# Edits to a minibinder against Paenibacillus thioredoxin

Target, thioredoxin from Paenibacillus: MIEISELQLKAAQVQSQSLSAVELFFRQWDAVFIHSPFCGTCQLASRMLNIVEVTNPKLEIAAVNVSSIPVWVNALRIESVPCLLVWDHREGMGSVDKIYAFHSVSHIYERLNPRREEETSS

Starting binder: SLKKNIFRIARIIKDKSLSPKQKISEIKKAATEEPLKVFIEEVDMNGGSKLKSDKAKFEFLKKQFRKSKRFLLLVAKKEAN

Backbone model:
């Protein structure tokens, strides 16, 4: 995962406060992991996502410190950390899923690969 | 290697000479690498640590391993590439 810098996030939030603008910025990645350094469960969630990246090197997952995006937390209605933002390309624009339950790495893998699984099922 | 340890866990599960407590201990010893270490933590987080007997804990661990084995082998295959 690549951590988005606080400087880049500050600049983007000044320019973009609407939900659609936030989504356009985050769609650069396949998923966005919202975390905090003060969140113990975020460390386990991060380890799960690293394993998913091993299984699919084409996945681009960004990491964002929740304290760096106070405006966008409100726009996205993020309720807690850890939170994984995932886009369903079949739904088109404006459809972001928020995943708060990091109970199984295989379940997270399936959520990040449903479009691939449906496209590449043998 | 990861693949070796996945198959070691599968053998421990089927080993009739081991008690449920011994099986849990041997599985945790085999889980030395990241997808297996996370797998053990997942089992505990999903209620395995709240079960009251070693038999119940082992049966839950076995069930979770059977669900995850295909994914764990996928990880092993990708790491070999």
């Amino acid at each position: 995962m690549i951590e988005i810098s606080e400087l880049q996030l500050k600049a983007a939030q000044v320019q973009s406060q609407s939900l659609s603008a936030v989504e356009l910025f985050f769609r650069q990645w396949d998923a966005v992991f919202i975390h905090s350094p003060f969140c113990g469960t975020c460390q386990l969630a991060s380890r799960m996502l690293n394993i998913v990246e091993v299984t699919n090197p084409k996945l681009e997952i960004a990491a964002v410190n929740v304290s760096s995006i106070p405006v966008w937390v409100n726009a996205l209605r993020i309720e807690s950390v850890p939170c994984l933002l995932v886009w369903d390309h079949r739904e088109g624009m404006g459809s972001v899923d928020k995943i708060y339950a990091f109970h199984s790495v295989s379940h997270i893998y399936e959520r990040l690969n449903p479009r691939r699984e449906e496209e590449t099922s043998s | 290697s990861l693949k070796k340890n996945i198959f070691r866990i599968a053998r421990i599960i089927k080993d009739k000479s081991l008690s449920p407590k011994q099986k849990i201990s041997e599985i945790k010893k085999a889980a030395t690498e990241e997808p297996l270490k996370v797998f053990i933590e997942e089992v505990d987080m999903n209620g395995g640590s709240k079960l009251k007997s070693d038999k119940a804990k082992f049966e839950f661990l076995k069930k979770q391993f059977r669900k995850s084995k295909r994914f764990l082998l996928l990880v092993a295959k990708k790491e070999a590439n």

All structures and binding effects described here were computed, and none was measured.

## Trial 1

If V38W and K78S were made, binding would probably be severely compromised. Binder V38, on helix 3, had nestled among target L44, R47, M48 and I51, while K78, on helix 4, lay against target V54 and T55. The variant could not be placed reliably. Tryptophan may have been too bulky, or serine too short, and the starting design remained the reference.

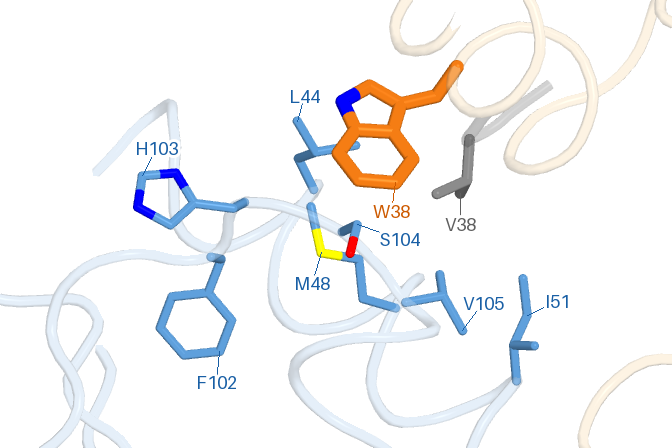
V38W near target L44, M48 and I51, with the old side chain gray, the new one orange and target residues blue. Only one of the repeated predictions is pictured each time, with dashes for its possible hydrogen bonds; the description keeps to bonds found in a majority of the models.

## Trial 2

Modeling suggested that, upon M45S and L74S, the binder lost much of its affinity. M45 had covered target L44 and H103, and L74 had covered target T55 and Y109. No credible complex emerged, plausibly because small, polar serines stripped nonpolar surface from both contacting helices.

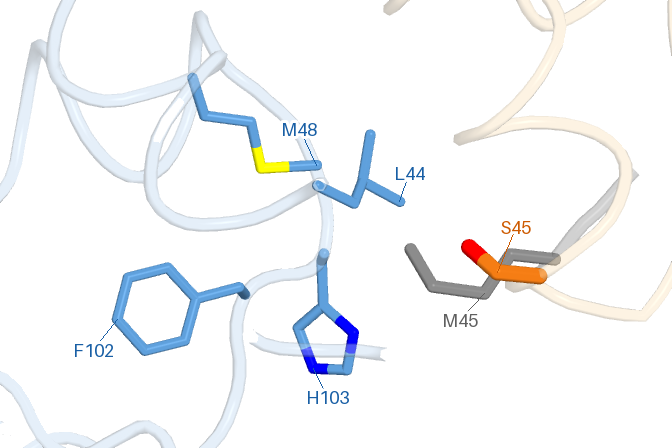
M45S near target L44, M48, F102 and H103.

## Trial 3

Scoring S68E with E79K suggested better binding, and this variant became the reference. On binder helix 4, S68 had made no lasting contact, whereas the longer glutamate reached target S106 and formed a hydrogen bond. E79 had rested on target V54, which lysine only grazed. The new bond offered a likely explanation, although neither edit was tested alone.

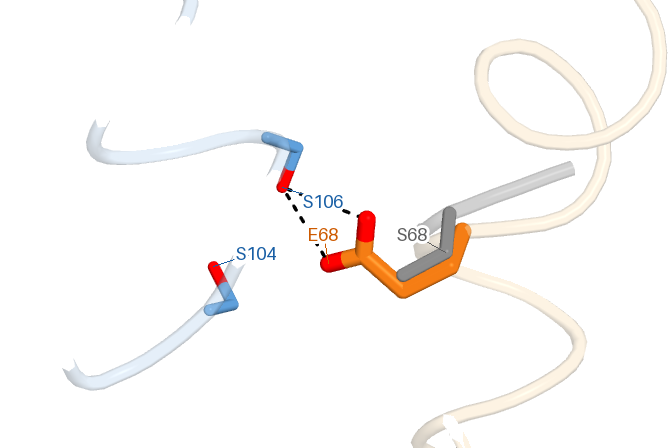
S68E near target S104 and S106.

## Trial 4

With E41K and M45E, predicted binding went down sharply. Binder E41 had lain against target L44 and formed a salt bridge with target R47; lysine, sharing the arginine's charge, held no stable contact. Glutamate at 45 gave up methionine's contacts with target L44 and H103 and merely brushed R47. The binder adopted a different pose, perhaps because charge pairing and nonpolar cover were disturbed together.

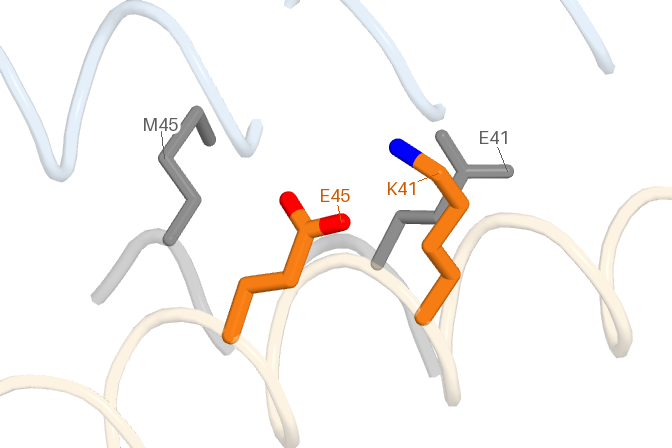
M45E and E41K, with the two binders superimposed.

## Trial 5

What N46L and E68Q produced was much weaker predicted binding. Binder N46 had hydrogen-bonded to the backbone of target H103, which a leucine side chain cannot do, and L46 hardly reached that residue. Glutamine at 68 lost the bond to target S106 and only skimmed S104, V105 and S106. Either lost bond could have contributed.

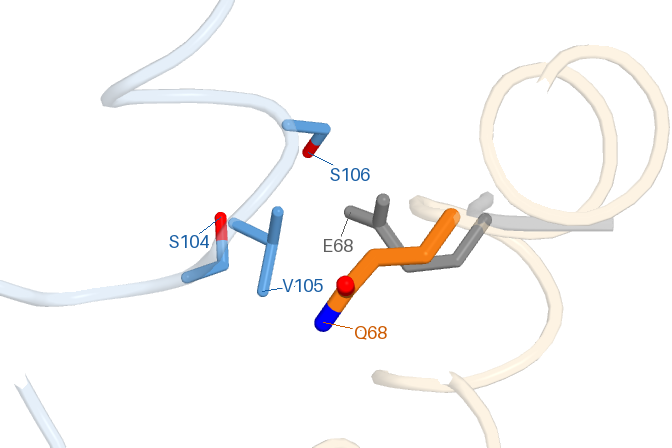
E68Q near target S104, V105 and S106.

## Trial 6

If K57R were made, binding would probably be improved, so the edit was carried into the reference. Neither lysine nor arginine at this helix 4 position engaged the target consistently, and binder V38 lost its contacts with target L44 and M48. The contacts did not explain the gain.

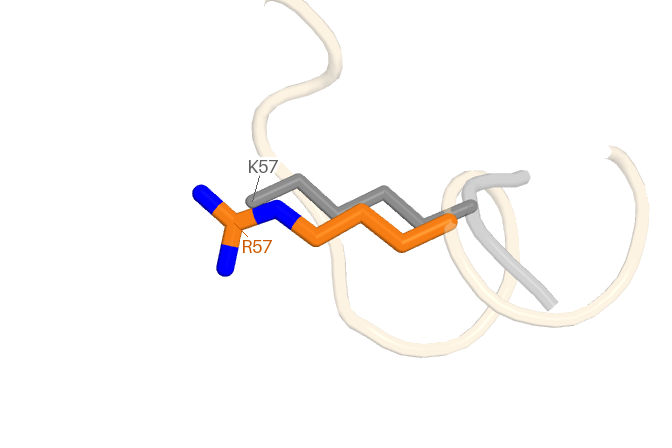
K57R on the binder.

## Trial 7

Modeling suggested that E34A, E41P and E68K together cost the binder much of its affinity. E34 and E41 had both formed salt bridges with target R47, and E68 had bonded to target S106. No dependable pose was found. All three carboxylates were gone, and proline, lacking a backbone amide hydrogen, may also have distorted helix 3.

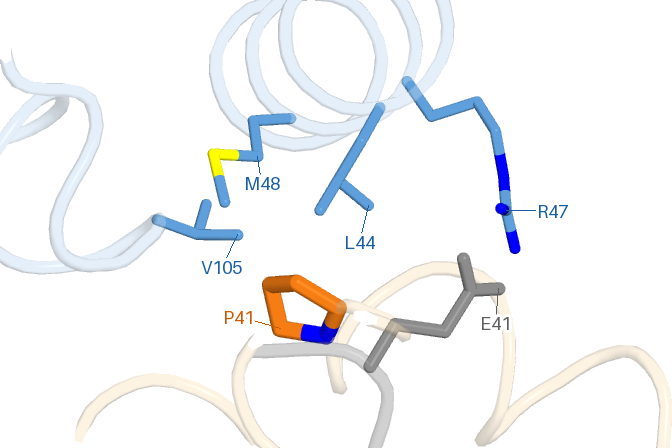
E41P, drawn in the reference pose near target L44, R47 and M48.

## Trial 8

Scoring E34D, E68N and K79L suggested poorer binding. Yet binder D34 kept the salt bridge to target R47, N68 kept the hydrogen bond to target S106, and L79 rested on target V54, as lysine did in the current reference. Binder V38 even regained target L44. The shorter side chains at 34 and 68 may have bonded less favorably, but the contacts showed no clear cause.

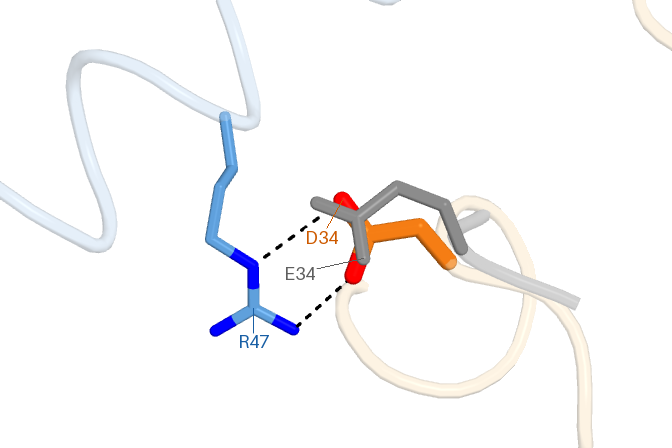
E34D near target R47.

## Trial 9

For K50S, E68K and K79E, predicted binding fell steeply. Binder position 50, in a loop, had no persistent target contact before or after. K68 still hydrogen-bonded to target S106 and also leaned on it, E79 loosened its contact with target V54, and binder V38 regained target M48. Such modest shifts hardly accounted for the loss, though the charge reversals may have mattered.

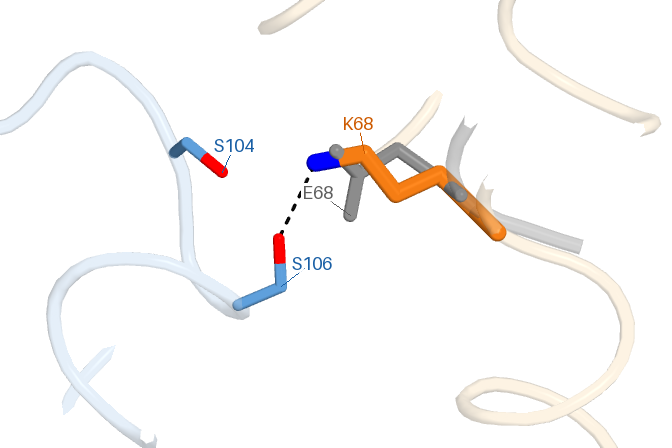
E68K near target S104 and S106.

## Trial 10

What K29A, E42L and F71L produced was tighter predicted binding, and all three entered the reference. Position 29, on binder helix 2, made no steady contact with either side chain. Leucine at 42 gave up glutamate's hydrogen bond to the backbone of target V105, but kept target M48 and S104 and added L44, plausibly a better match for this largely nonpolar patch.

Leucine at 71 retained target V105 and Y109 while releasing T55 and S106. Binder E68 now lay against target S106 and gained hydrogen bonds to its backbone and to S104, perhaps using room vacated by the phenylalanine. Binder M45 lost target H103, and binder V75 lost target I51. No single edit could be credited.

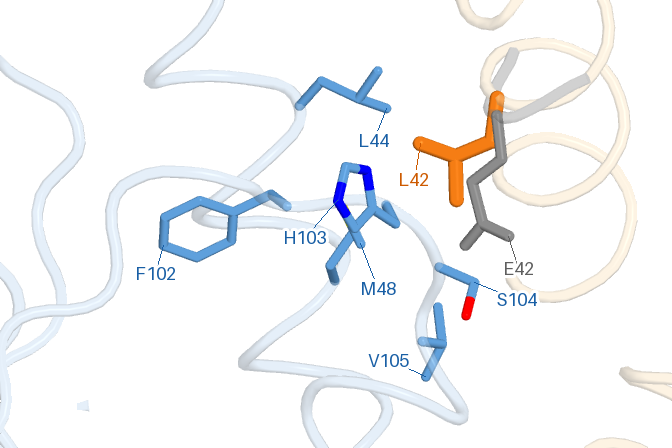
E42L near target L44, M48, S104 and V105.

## Trial 11

If K67L were made, binding would probably be essentially untouched, and the reference was kept. Lysine and leucine at this helix 4 position both only grazed target S106, although binder L71 gained contact with that serine. Position 67 appeared too peripheral for the exchange to matter.

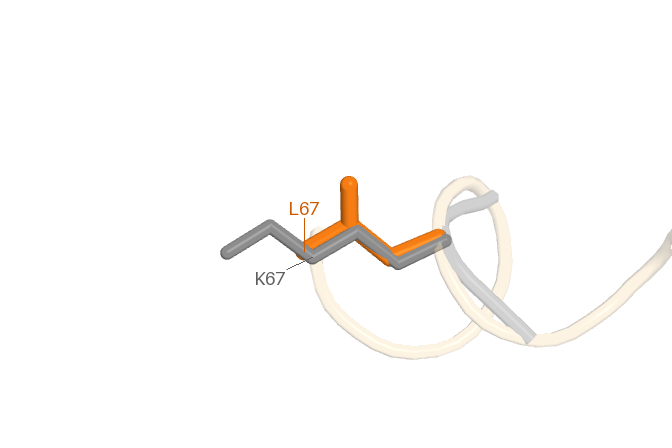
K67L on the binder.

## Trial 12

Modeling suggested that, upon V38I, E68L and L71F, affinity dropped greatly. Binder V38 had sat against target R47 and I51, L71 against target V105 and Y109, and E68 had bonded to target S104 and S106. The variant had no reliable placement. Phenylalanine at 71 had been accommodated earlier, which cast more suspicion on the loss of polar bonds at 68 or the added bulk at 38.

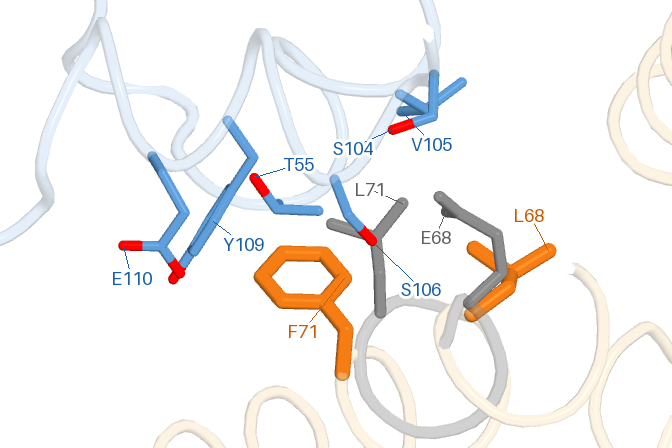
L71F and E68L, drawn in the reference pose near target S104, V105, S106 and Y109.

## Trial 13

Scoring P35S, E68D and K78V suggested far poorer binding. Binder P35 had only brushed target I51, whereas E68 had held target S104 and S106, and K78 had covered target V54 and T55. No convincing complex was obtained. Aspartate and valine both shortened a contacting side chain, so lost reach was one possible cause.

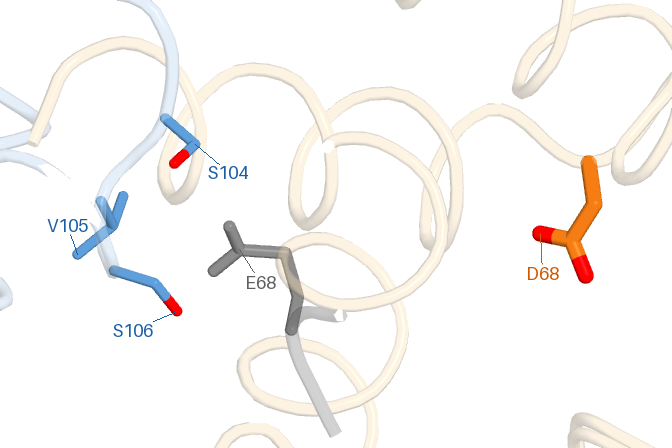
E68D, drawn in the reference pose near target S104, V105 and S106.

## Trial 14

With E34D, N46V and L74D, predicted binding went down heavily, and the pose could not be established. Binder E34 had paired with target R47, a bridge that aspartate preserved in trial 8. The likelier causes were valine's inability to replace the N46 bond to the target H103 backbone, and the charge introduced where L74 had met target T55 and Y109.

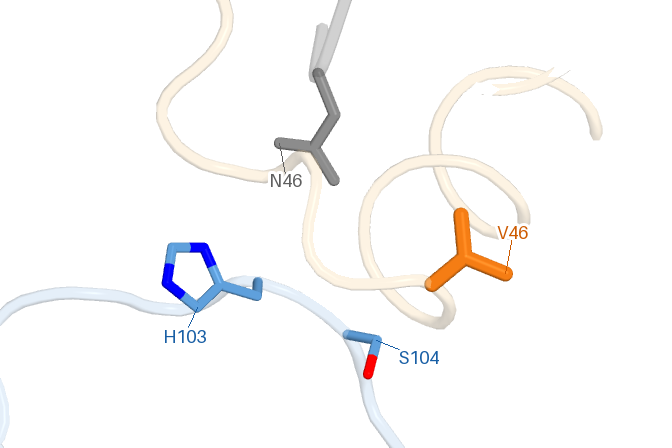
N46V, drawn in the reference pose near target H103 and S104.

## Trial 15

What L42Y, E68Y and K78E produced was far weaker predicted binding, with no trustworthy pose. Binder L42 had fitted among target L44, M48 and S104, where tyrosine may have been too large. A ring at 68 was unlikely to reproduce glutamate's bonds to target S104 and S106, and K78E reversed the charge beside target V54 and T55.

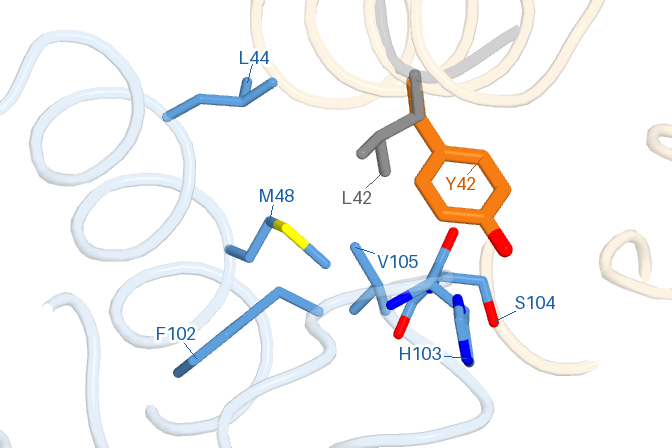
L42Y, drawn in the reference pose near target L44, M48 and S104.

## Trial 16

If K37Q, L42I and E68D were made, binding would probably be compromised. Binder Q37 skimmed target R47 as lysine had, and I42 kept leucine's partners, target L44, M48 and S104. D68 retained a hydrogen bond to target S106 but lost the close fit against it and the bonds to its backbone and to S104. That shorter reach may have outweighed new contacts from the binder K67 backbone to target S106 and from binder K79 to target V54.

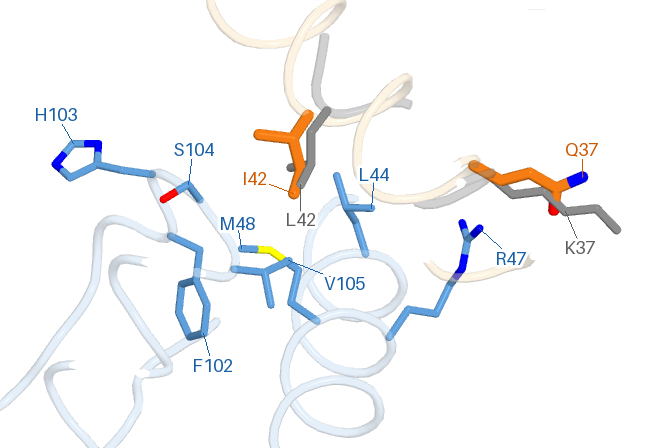
L42I and K37Q near target L44, R47, M48 and S104.

## Trial 17

Modeling suggested that, upon E34L, E41Y and L42I, the binder lost a great deal of affinity. Its position on the target was unresolved. Isoleucine at 42 had preserved leucine's contacts in trial 16, so the more plausible cause was removing both glutamates that had paired with target R47, as also happened in trial 7.

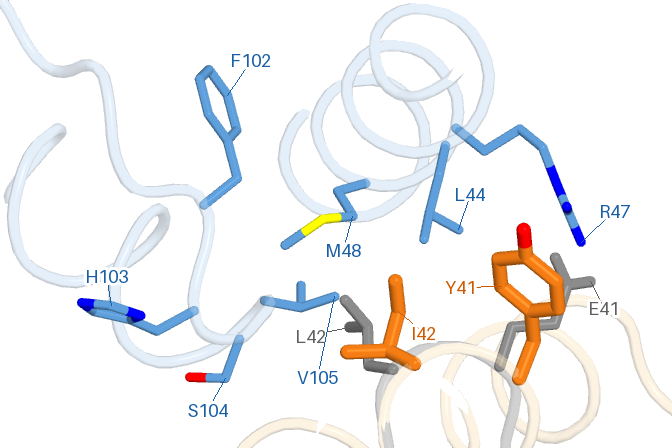
L42I and E41Y, drawn in the reference pose near target L44, R47 and M48.

## Trial 18

Scoring K37M with E41D suggested roughly unchanged binding, and the reference stood. Binder M37, like lysine, scarcely met target R47, while D41 kept both the salt bridge to R47 and the contact with target L44. Binder N46 gained further bonding and contact with target H103, and binder L42 lost target S104. Charge seemed to matter more than length at 41.

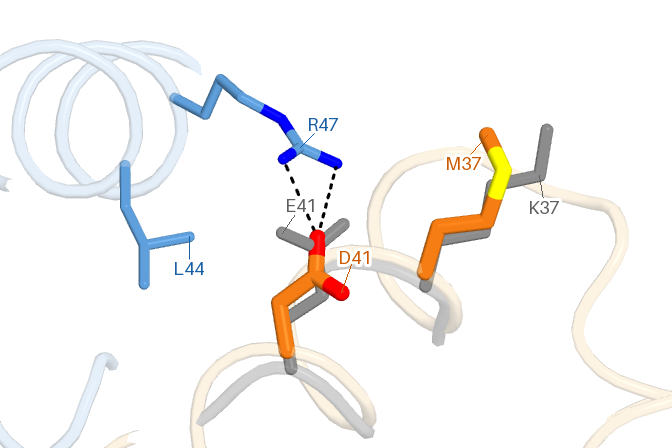
E41D and K37M near target L44 and R47.

## Trial 19

For L71K and L74A, predicted binding declined sharply. Binder K71 stayed against target Y109 but lost V105, and alanine at 74 no longer reached target T55 or Y109. Binder L42 also lost target S104. Replacing the leucines with a charged and a small residue probably left this part of the target poorly covered.

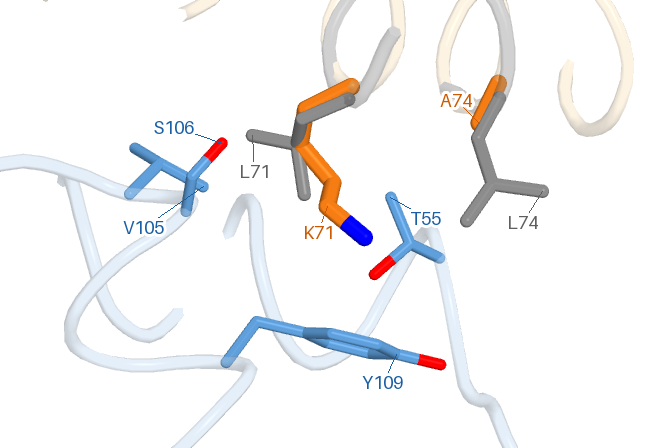
L71K and L74A near target T55, V105, S106 and Y109.

## The final design and the target's preferences

The best design was that of trial 10, carrying K29A, E42L, K57R, S68E, F71L and E79K. It had a confidently modeled interface and was predicted to bind far better than the starting binder.

Final binder: SLKKNIFRIARIIKDKSLSPKQKISEIKAAATEEPLKVFIELVDMNGGSKLKSDKARFEFLKKQFRKEKRLLLLVAKKKAN

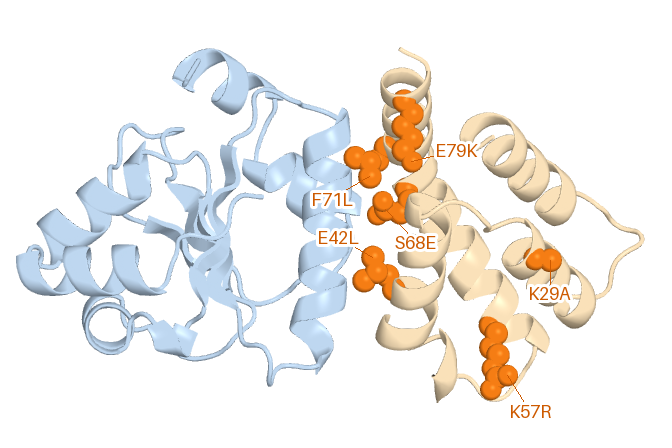
The whole final complex, with the target pale blue, the binder pale orange and side chains that differ from the start as orange spheres.

The predictions favored two binder helices presenting moderately sized nonpolar side chains. On helix 3, V38 met target R47 and I51, L42 met L44, M48 and S104, and M45 met L44. On helix 4, L71 met target V105 and Y109, L74 met T55 and Y109, and the long side chain of K78 covered V54 and T55.

Among polar groups, the predictions favored acids at binder positions 34 and 41 for target R47, with aspartate tolerated at 41. They also favored asparagine at 46 for the target H103 backbone, and glutamate at 68 for target S104 and S106. Arginine at 57 helped without evident contact.

The predictions disfavored variants with large aromatics at 38 or 42, small or charged residues at 45 or 74, lysine at 71, nonpolar residues at 46, no acids facing target R47, or any replacement of E68 or K78. Because these edits came in combinations, each position's share remained an inference.